# Designing a minibinder against tRNA-(guanine-N1)-methyltransferase

The target, tRNA-(guanine-N1)-methyltransferase: MSWIDIGHIDEVPLRGARLLKTPMGCIAVFRTAEAEVFAASNSCPHKGGPLSEGIVHGQSVTCPLHNWVFDLNTGEAQGADDGRIETYPLRLEGARILIDASALARRSAA

The starting binder, 65 residues long: DKKKEIKELAKKFAENFASQPDDSPMNEEIEELFAKIIELAKELGGSGHFFLFEFGDVLVLVFVN

This is the structural model for those sequences.
Amino acid sequence: MSWIDIGHIDEVPLRGARLLKTPMGCIAVFRTAEAEVFAASNSCPHKGGPLSEGIVHGQSVTCPLHNWVFDLNTGEAQGADDGRIETYPLRLEGARILIDASALARRSAA
Amino acid sequence: DKKKEIKELAKKFAENFASQPDDSPMNEEIEELFAKIIELAKELGGSGHFFLFEFGDVLVLVFVN
């Protein structure tokens, strides 16, 4: 398992997101609290809404197109909605955000 | 030097990729750059090459197994 440093937590707006573009798709890095971050696929499974532009509440994000709500811990849609988004493990070492490269490799291999 | 050549191509790929709409598929030009990077990485005999580039607010991670 290898961890890739993807930047400083201050570069992610509080209750907002920053994009990480990859050849496999865009990953949204959300900052849900001062020292709390989550990574998930940026594309809402409903109609491809950009989750990085959504509203962050607690540990959830609401898609801006049709207001589907996803739990960033599990990737699962909440309430009456049915769907999920892929999540990617993150770690904080000090103020540095690390992403699990093994999760990226597993996805590209599938 | 192949390591330097791979990094330069990865930067060129990442710069063009960052300018594309989010979540859009790679166009033919970008796909060709990525294929060349993969070829050079195989010639170098390594795996797990990672390059992170930043263009404004956009981070691009180039990963080659």

The site centers on the target's strand from Arg18 to Thr22 and the following loop residue, Pro23. Around it lie the target's hydrophobic Ile4 and Ile6, acidic Glu11, and loops bearing Asn42 and Ala101 to Arg106. The binder has two helices and two strands, the second of which pairs with the backbone of target Lys21.

All structures and outcomes here are computed rather than measured, so every statement about binding is a prediction. Each candidate makes a few replacements in the reference, the best design so far, and these carry forward only if it becomes the new reference. Replacements always name binder residues.

## The paired strand and neighboring loops

Problem 1. What does D22G/L61V do to the starting design?

Solution. Predicted affinity falls. In the reference, binder loop residue Asp22 forms a salt bridge with target Lys21, while Leu61 in the second strand rests against target Ile4 and Leu20. Both replacements remove interacting atoms, a plausible cost, but the candidate cannot be placed reliably enough to check.

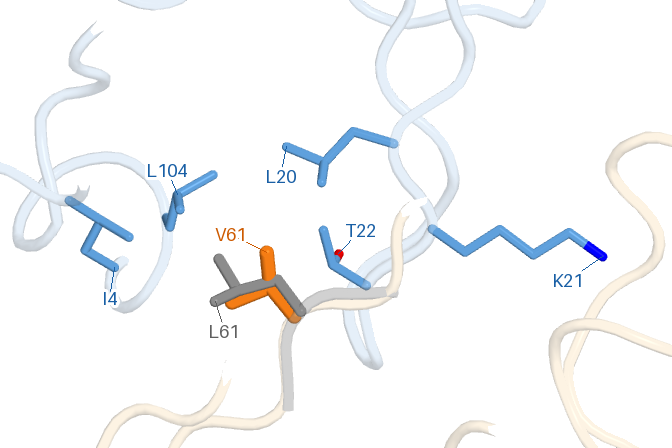
L61V near target Ile4, Leu20 and Lys21, with the old side chain gray, the new one orange and target residues blue. Throughout, dashed lines are the polar contacts of just the one model drawn; some don't hold up in repeat predictions, and the text doesn't count them.

Problem 2. How does F17E/L59V/L61V fare?

Solution. Predicted affinity falls sharply, and no dependable complex emerges. In the reference, Phe17 in the binder's first helix covers target Lys21 to Pro23, and both leucines touch target Leu20. A charged glutamate and two shorter valines probably leave this surface poorly covered.

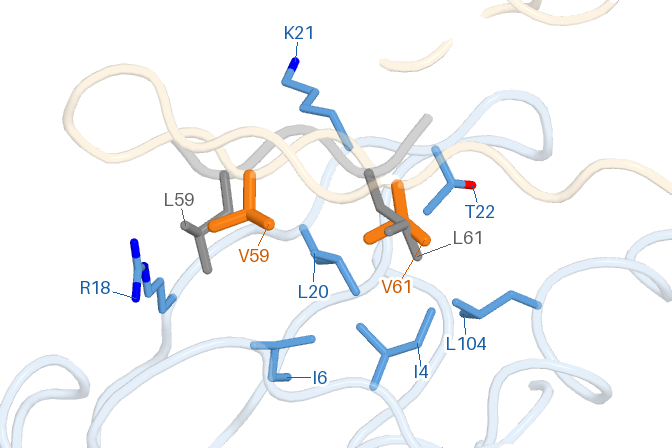
L59V/L61V beside target Ile4, Ile6, Arg18 and Leu20.

Problem 3. What follows from two loop replacements, D23N/D57T?

Solution. Predicted affinity holds about level, so the reference stays. Binder Asn23 keeps aspartate's hydrogen bond to target Asn42 and adds bonds to the backbone of target Asn42 and Gly48. Binder Thr57 preserves a backbone bond with target Arg18. The extra contacts bring no evident benefit here.

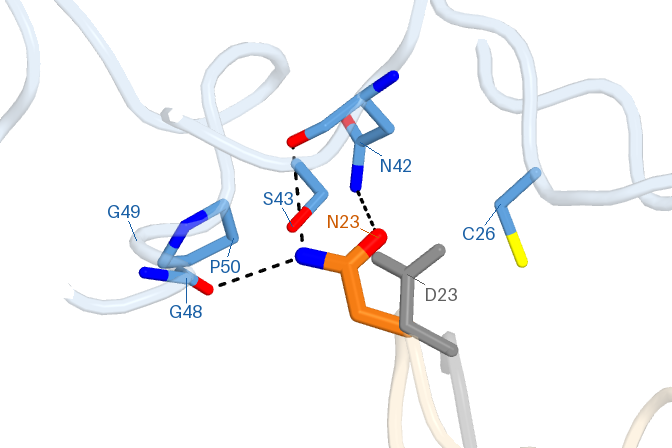
D23N among target Asn42, Ser43 and Gly48.

## The helices and the charged patch

Problem 4. Which way does F17Y/F34Y/E54R move the prediction?

Solution. Predicted affinity rises, making this the reference. Binder Tyr17, with its added hydroxyl, gains a hydrogen bond to the backbone of target Thr22, while Tyr34 in the second helix stays against target Pro23. In the first strand, Glu54 paired with target Arg18 but sat near target Glu11; Arg54 pairs with that glutamate and sits near the arginine. The new bond, the reversed pairing or both may help.

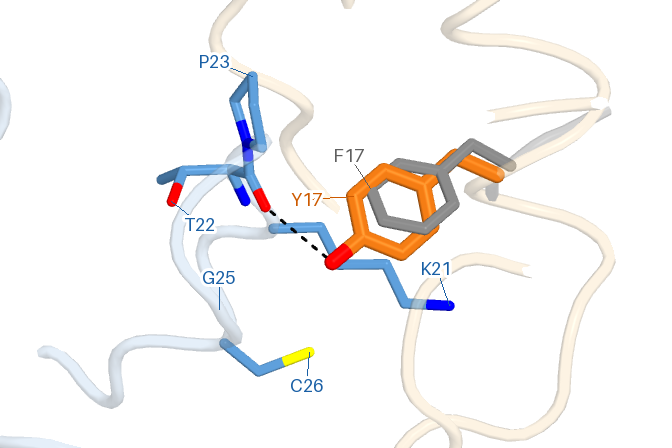
F17Y beside target Lys21, Thr22 and Pro23.

Problem 5. How does D22A/Y34K/H49F compare?

Solution. Predicted affinity falls. Binder Ala22 still touches target Leu19 but cannot form the salt bridge to target Lys21. Lys34 meets target Pro23 without an aromatic ring, and binder position 49 has no lasting contact either way. The lost bridge or ring could be responsible.

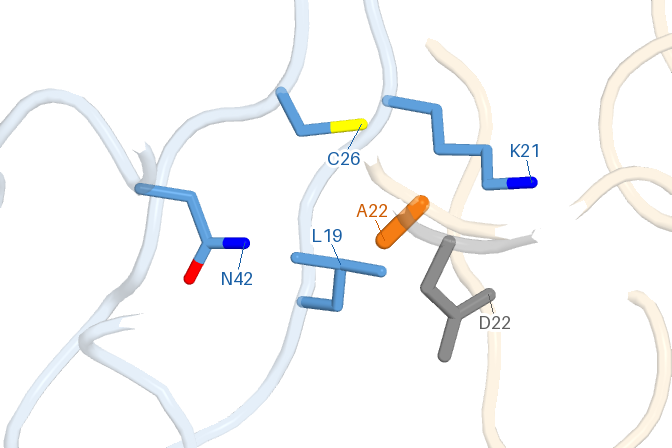
D22A near target Leu19 and Lys21.

Problem 6. What happens with D22P/R54D/L59F?

Solution. This candidate lowers predicted affinity. Binder Pro22 gives up the bridge to target Lys21, and Asp54 pairs with target Arg18 while facing the like charge of target Glu11. Binder Phe59 keeps leucine's contacts and also reaches that glutamate, but broader contact does not rescue the combination.

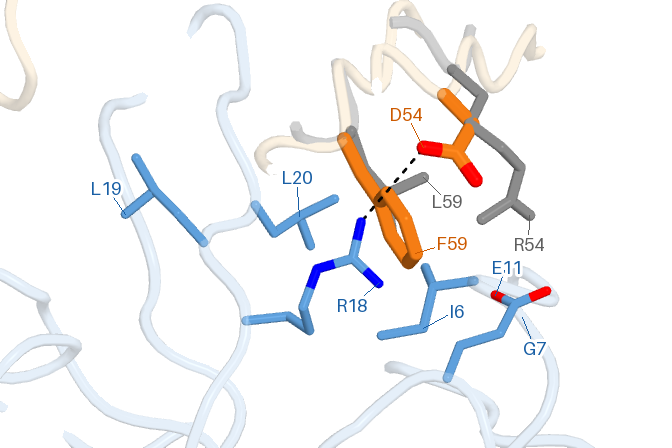
R54D/L59F beside target Ile6, Glu11 and Arg18.

Problem 7. What would you expect from Y34F/L52W?

Solution. Predicted affinity falls steeply, with no trustworthy placement. Leu52 in the binder's first strand lies against target Ile6, where tryptophan may be too bulky. Binder position 34 also loses its hydroxyl, so crowding remains an inference.

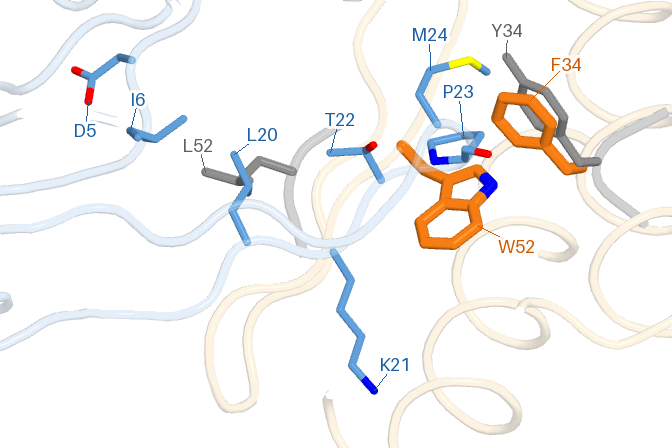
Y34F/L52W laid onto the earlier design's pose, near target Ile6 and Pro23.

Problem 8. Where does Y17F/R54Q/L59F lead?

Solution. Predicted affinity falls. Binder Phe17 loses the bond to target Thr22, and neutral Gln54 loses the bridge to target Glu11. Phe59 keeps target Arg18 but leaves target Ile6 and Leu20. Any of these losses could matter.

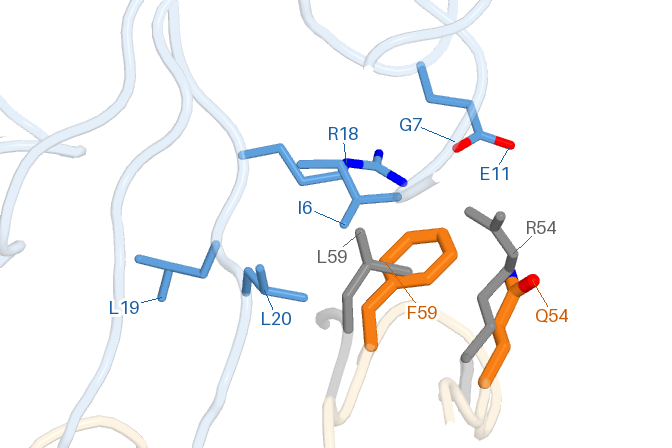
R54Q/L59F near target Glu11, Arg18 and Leu20.

## The polar loop and the central contacts

Problem 9. What is the effect of D23N/F50H/N65Q?

Solution. Predicted affinity rises, and all three carry forward. Binder Asp23 had no persistent contact in this reference, whereas Asn23 bonds to target Asn42 and Gly48; its amide can donate hydrogen bonds, as aspartate cannot. His50 retains contact with target Ile4, and terminal Gln65 grazes target Ala105. Since the earlier D23N candidate was neutral, asparagine cannot take sole credit.

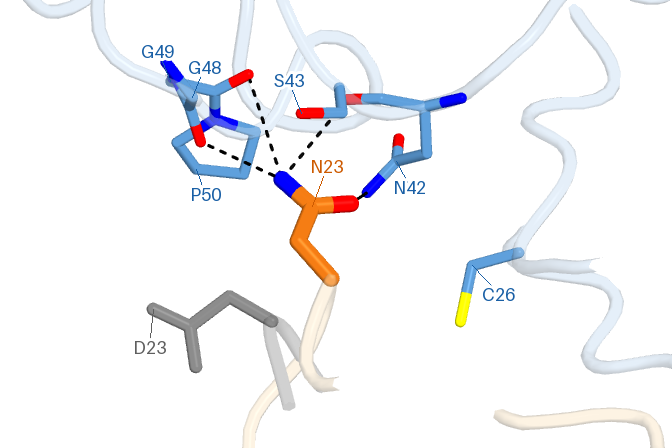
D23N beside target Asn42, Ser43 and Gly48.

Problem 10. How does the design respond to Y17F/L52F/L59P?

Solution. There is a large fall in predicted affinity. Binder Pro59, lacking a backbone amide hydrogen, loses leucine's pairing with target Leu19, though a bond to target Lys21 survives. Phe17 drops the bond to target Thr22, while Phe52 still meets target Ile6. Disrupted strand pairing is a likely contributor.

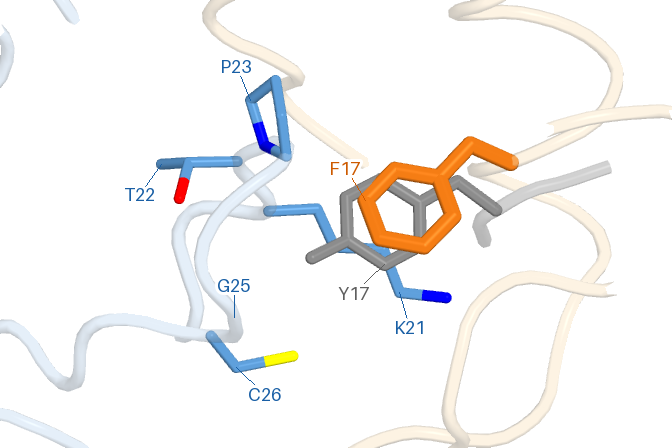
Y17F near target Lys21 and Thr22.

Problem 11. What about F13M/Y17F/A18G, all in the first helix?

Solution. Predicted affinity falls sharply, leaving the binder's position uncertain. In the reference, Phe13 touches target Pro23, Tyr17 bonds to target Thr22, and Ala18 brushes target Lys21. Removing the hydroxyl while adding a helix-loosening glycine may unsettle this region.

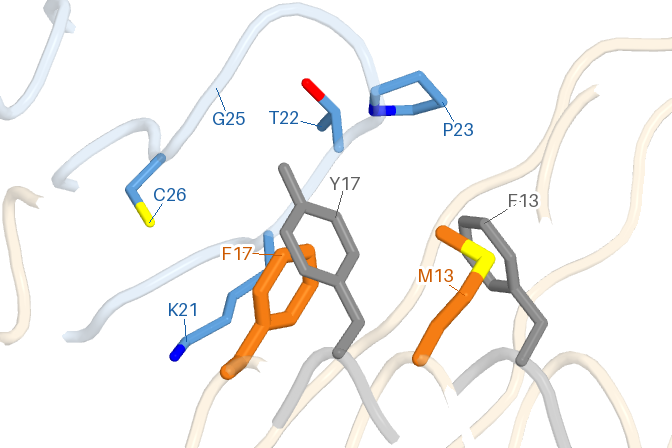
F13M/Y17F beside target Thr22 and Pro23.

Problem 12. What does Y17E/V60D/L61Q bring?

Solution. Predicted affinity falls far, and the model finds no convincing arrangement. Binder Tyr17 lay along target Lys21 and Thr22, Val60 skimmed that lysine, and Leu61 met target Ile4. Charged and polar substitutes probably weaken this packing and may disturb the binder's fold.

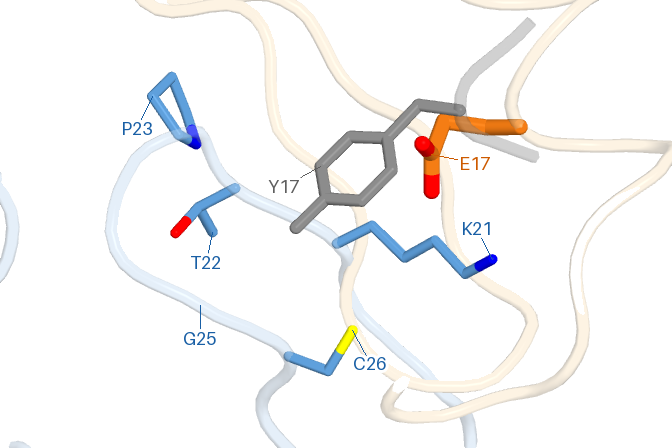
Y17E laid onto the earlier design's pose, near target Lys21 and Thr22.

## The strand's far end and the rim

Problem 13. How does K2I/D22A/F63I turn out?

Solution. Predicted affinity rises, giving a new reference. Binder Ile63 keeps phenylalanine's contacts with target Pro23, Leu104 and Ala105 and adds target Ala101, while Tyr34 now bonds to the backbone of target Arg106. Binder Asp22 had no salt bridge in the outgoing reference and sat near target Glu53, so alanine may now relieve repulsion. Binder position 2 stays out of steady contact.

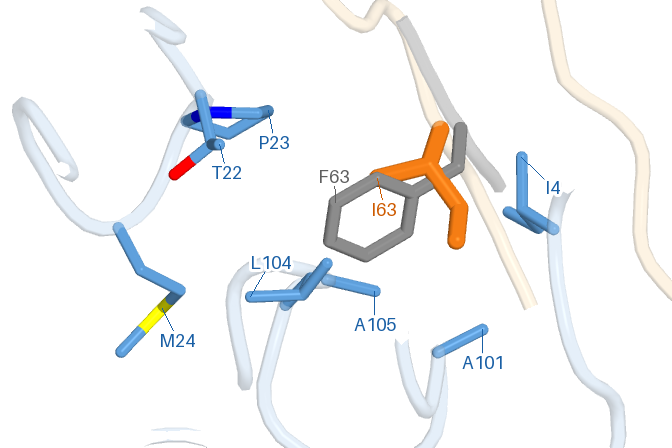
F63I among target Pro23, Ala101, Leu104 and Ala105.

Problem 14. What results from N23H/L61N?

Solution. Predicted affinity falls heavily. Binder His23 only skims the loop where asparagine bonded to target Asn42 and Gly48. Asn61 abandons leucine's packing against target Ile4 and Thr22 and its backbone pairing with target Lys21, bonding instead to target Ala101. This suggests the strand has shifted.

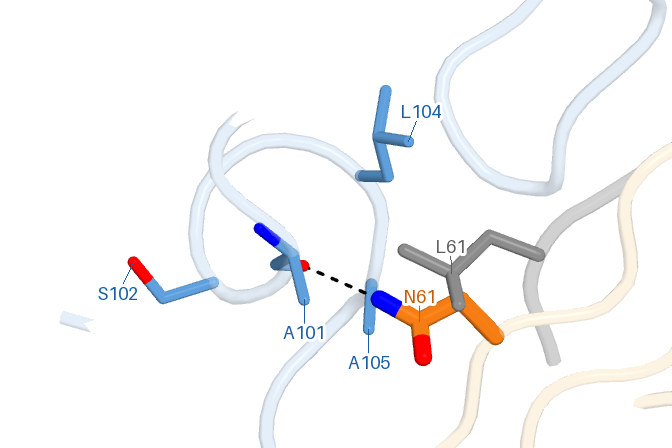
L61N near target Ala101 and Ala105, with the old binder laid onto the new pose.

Problem 15. How does R54D/V60W perform?

Solution. Predicted affinity falls by a wide margin. Binder Asp54 trades the bridge with target Glu11 for one with target Arg18. Trp60 presses on target Lys21, which valine hardly reached, and Tyr17 loses its bonds to target Lys21 and Thr22. The large ring may displace the binder's helix, although the charge reversal could also contribute.

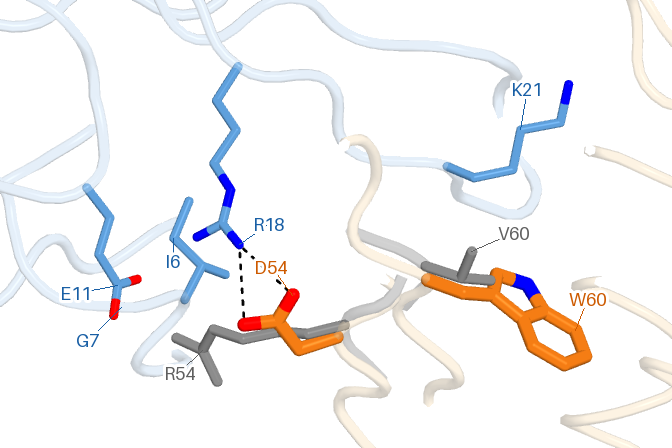
R54D/V60W beside target Glu11, Arg18 and Lys21.

Problem 16. What does Y17V/Y34L/V58I change?

Solution. Predicted affinity falls. Binder Val17 and Leu34 retain some packing but lose the tyrosines' bonds to the backbone of target Thr22 and Arg106. Ile58 keeps target Lys21 and loses target Leu19. The result fits a role for the hydroxyls without isolating it.

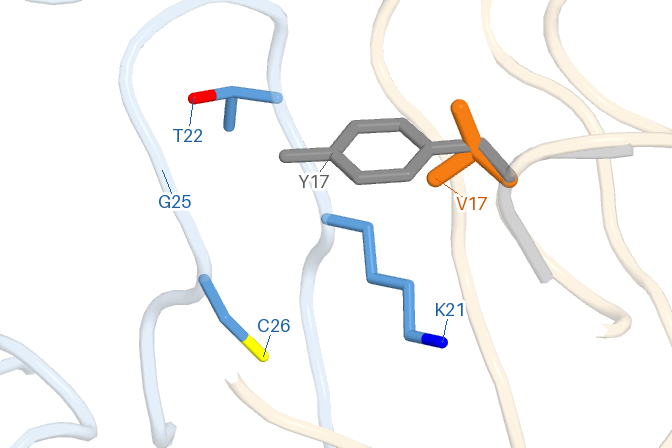
Y17V near target Lys21 and Thr22.

Problem 17. Does S47P/F51K/F55V alter the prediction?

Solution. Predicted affinity is essentially unchanged, and the reference stands. None of these binder positions holds a steady target contact before or after. Binder Glu31 and Tyr34 lose their contacts with target Arg106, suggesting those are dispensable here.

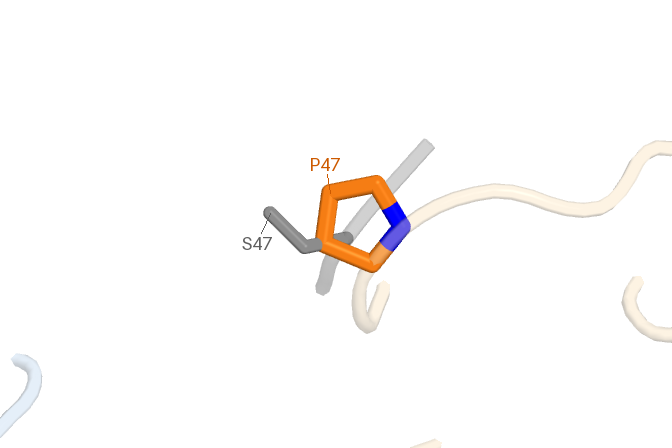
S47P, with no target residue close enough to draw.

Problem 18. What comes of F13M/S24A?

Solution. Predicted affinity rises, and both replacements are kept. Binder Met13 gives up phenylalanine's faint touch on target Pro23, and binder loop position 24 has no stable contact either way. The contacts do not explain the gain.

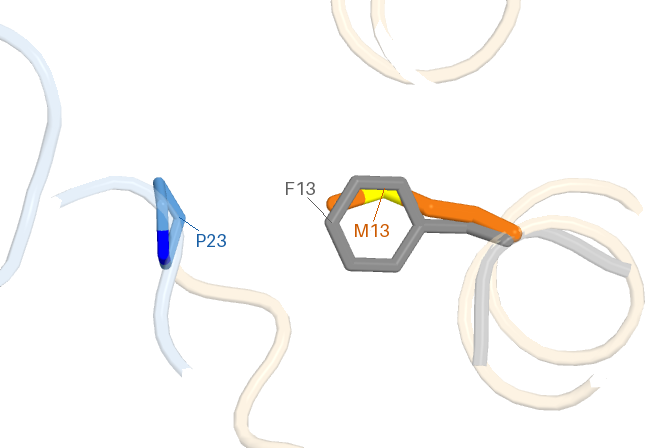
F13M near target Pro23.

## The whole interface

That last candidate is the best overall, with predicted affinity far above the start and a confidently modeled interface. It carries K2I/F13M/F17Y/D22A/D23N/S24A/F34Y/F50H/E54R/F63I/N65Q.

Its sequence: DIKKEIKELAKKMAENYASQPANAPMNEEIEELYAKIIELAKELGGSGHHFLFRFGDVLVLVIVQ

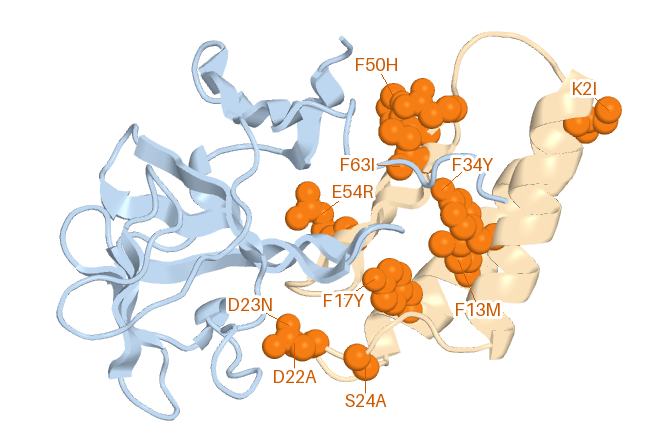
The final complex, with the target pale blue, the binder pale orange and side chains that differ from the start as orange spheres.

Because replacements always came in groups, preferences at single positions are inferences. The predictions favor a binder strand paired with the backbone of target Leu19 and Lys21 and lined with medium-sized aliphatic side chains. Binder Leu59 and Leu61, helped by Leu52 on the other strand, cover target Ile4, Ile6 and Leu20, while binder Ile63 reaches target Pro23, Leu104 and Ala105.

Around that core, they favor well-placed polar groups: tyrosine at binder position 17 to pack along target Lys21 and bond to target Thr22, arginine at 54 facing target Glu11, and, less certainly, asparagine at 23 for target Asn42 and Gly48 and tyrosine at 34 against target Pro23. The best choice at binder position 22 appears to depend on its surroundings.

The predictions disfavor candidates that shorten the binder's Leu59 or Leu61, put proline or phenylalanine at 59 or a polar residue at 61, place aromatic rings at 52 or 60, or give up the binder's Tyr17 or Arg54.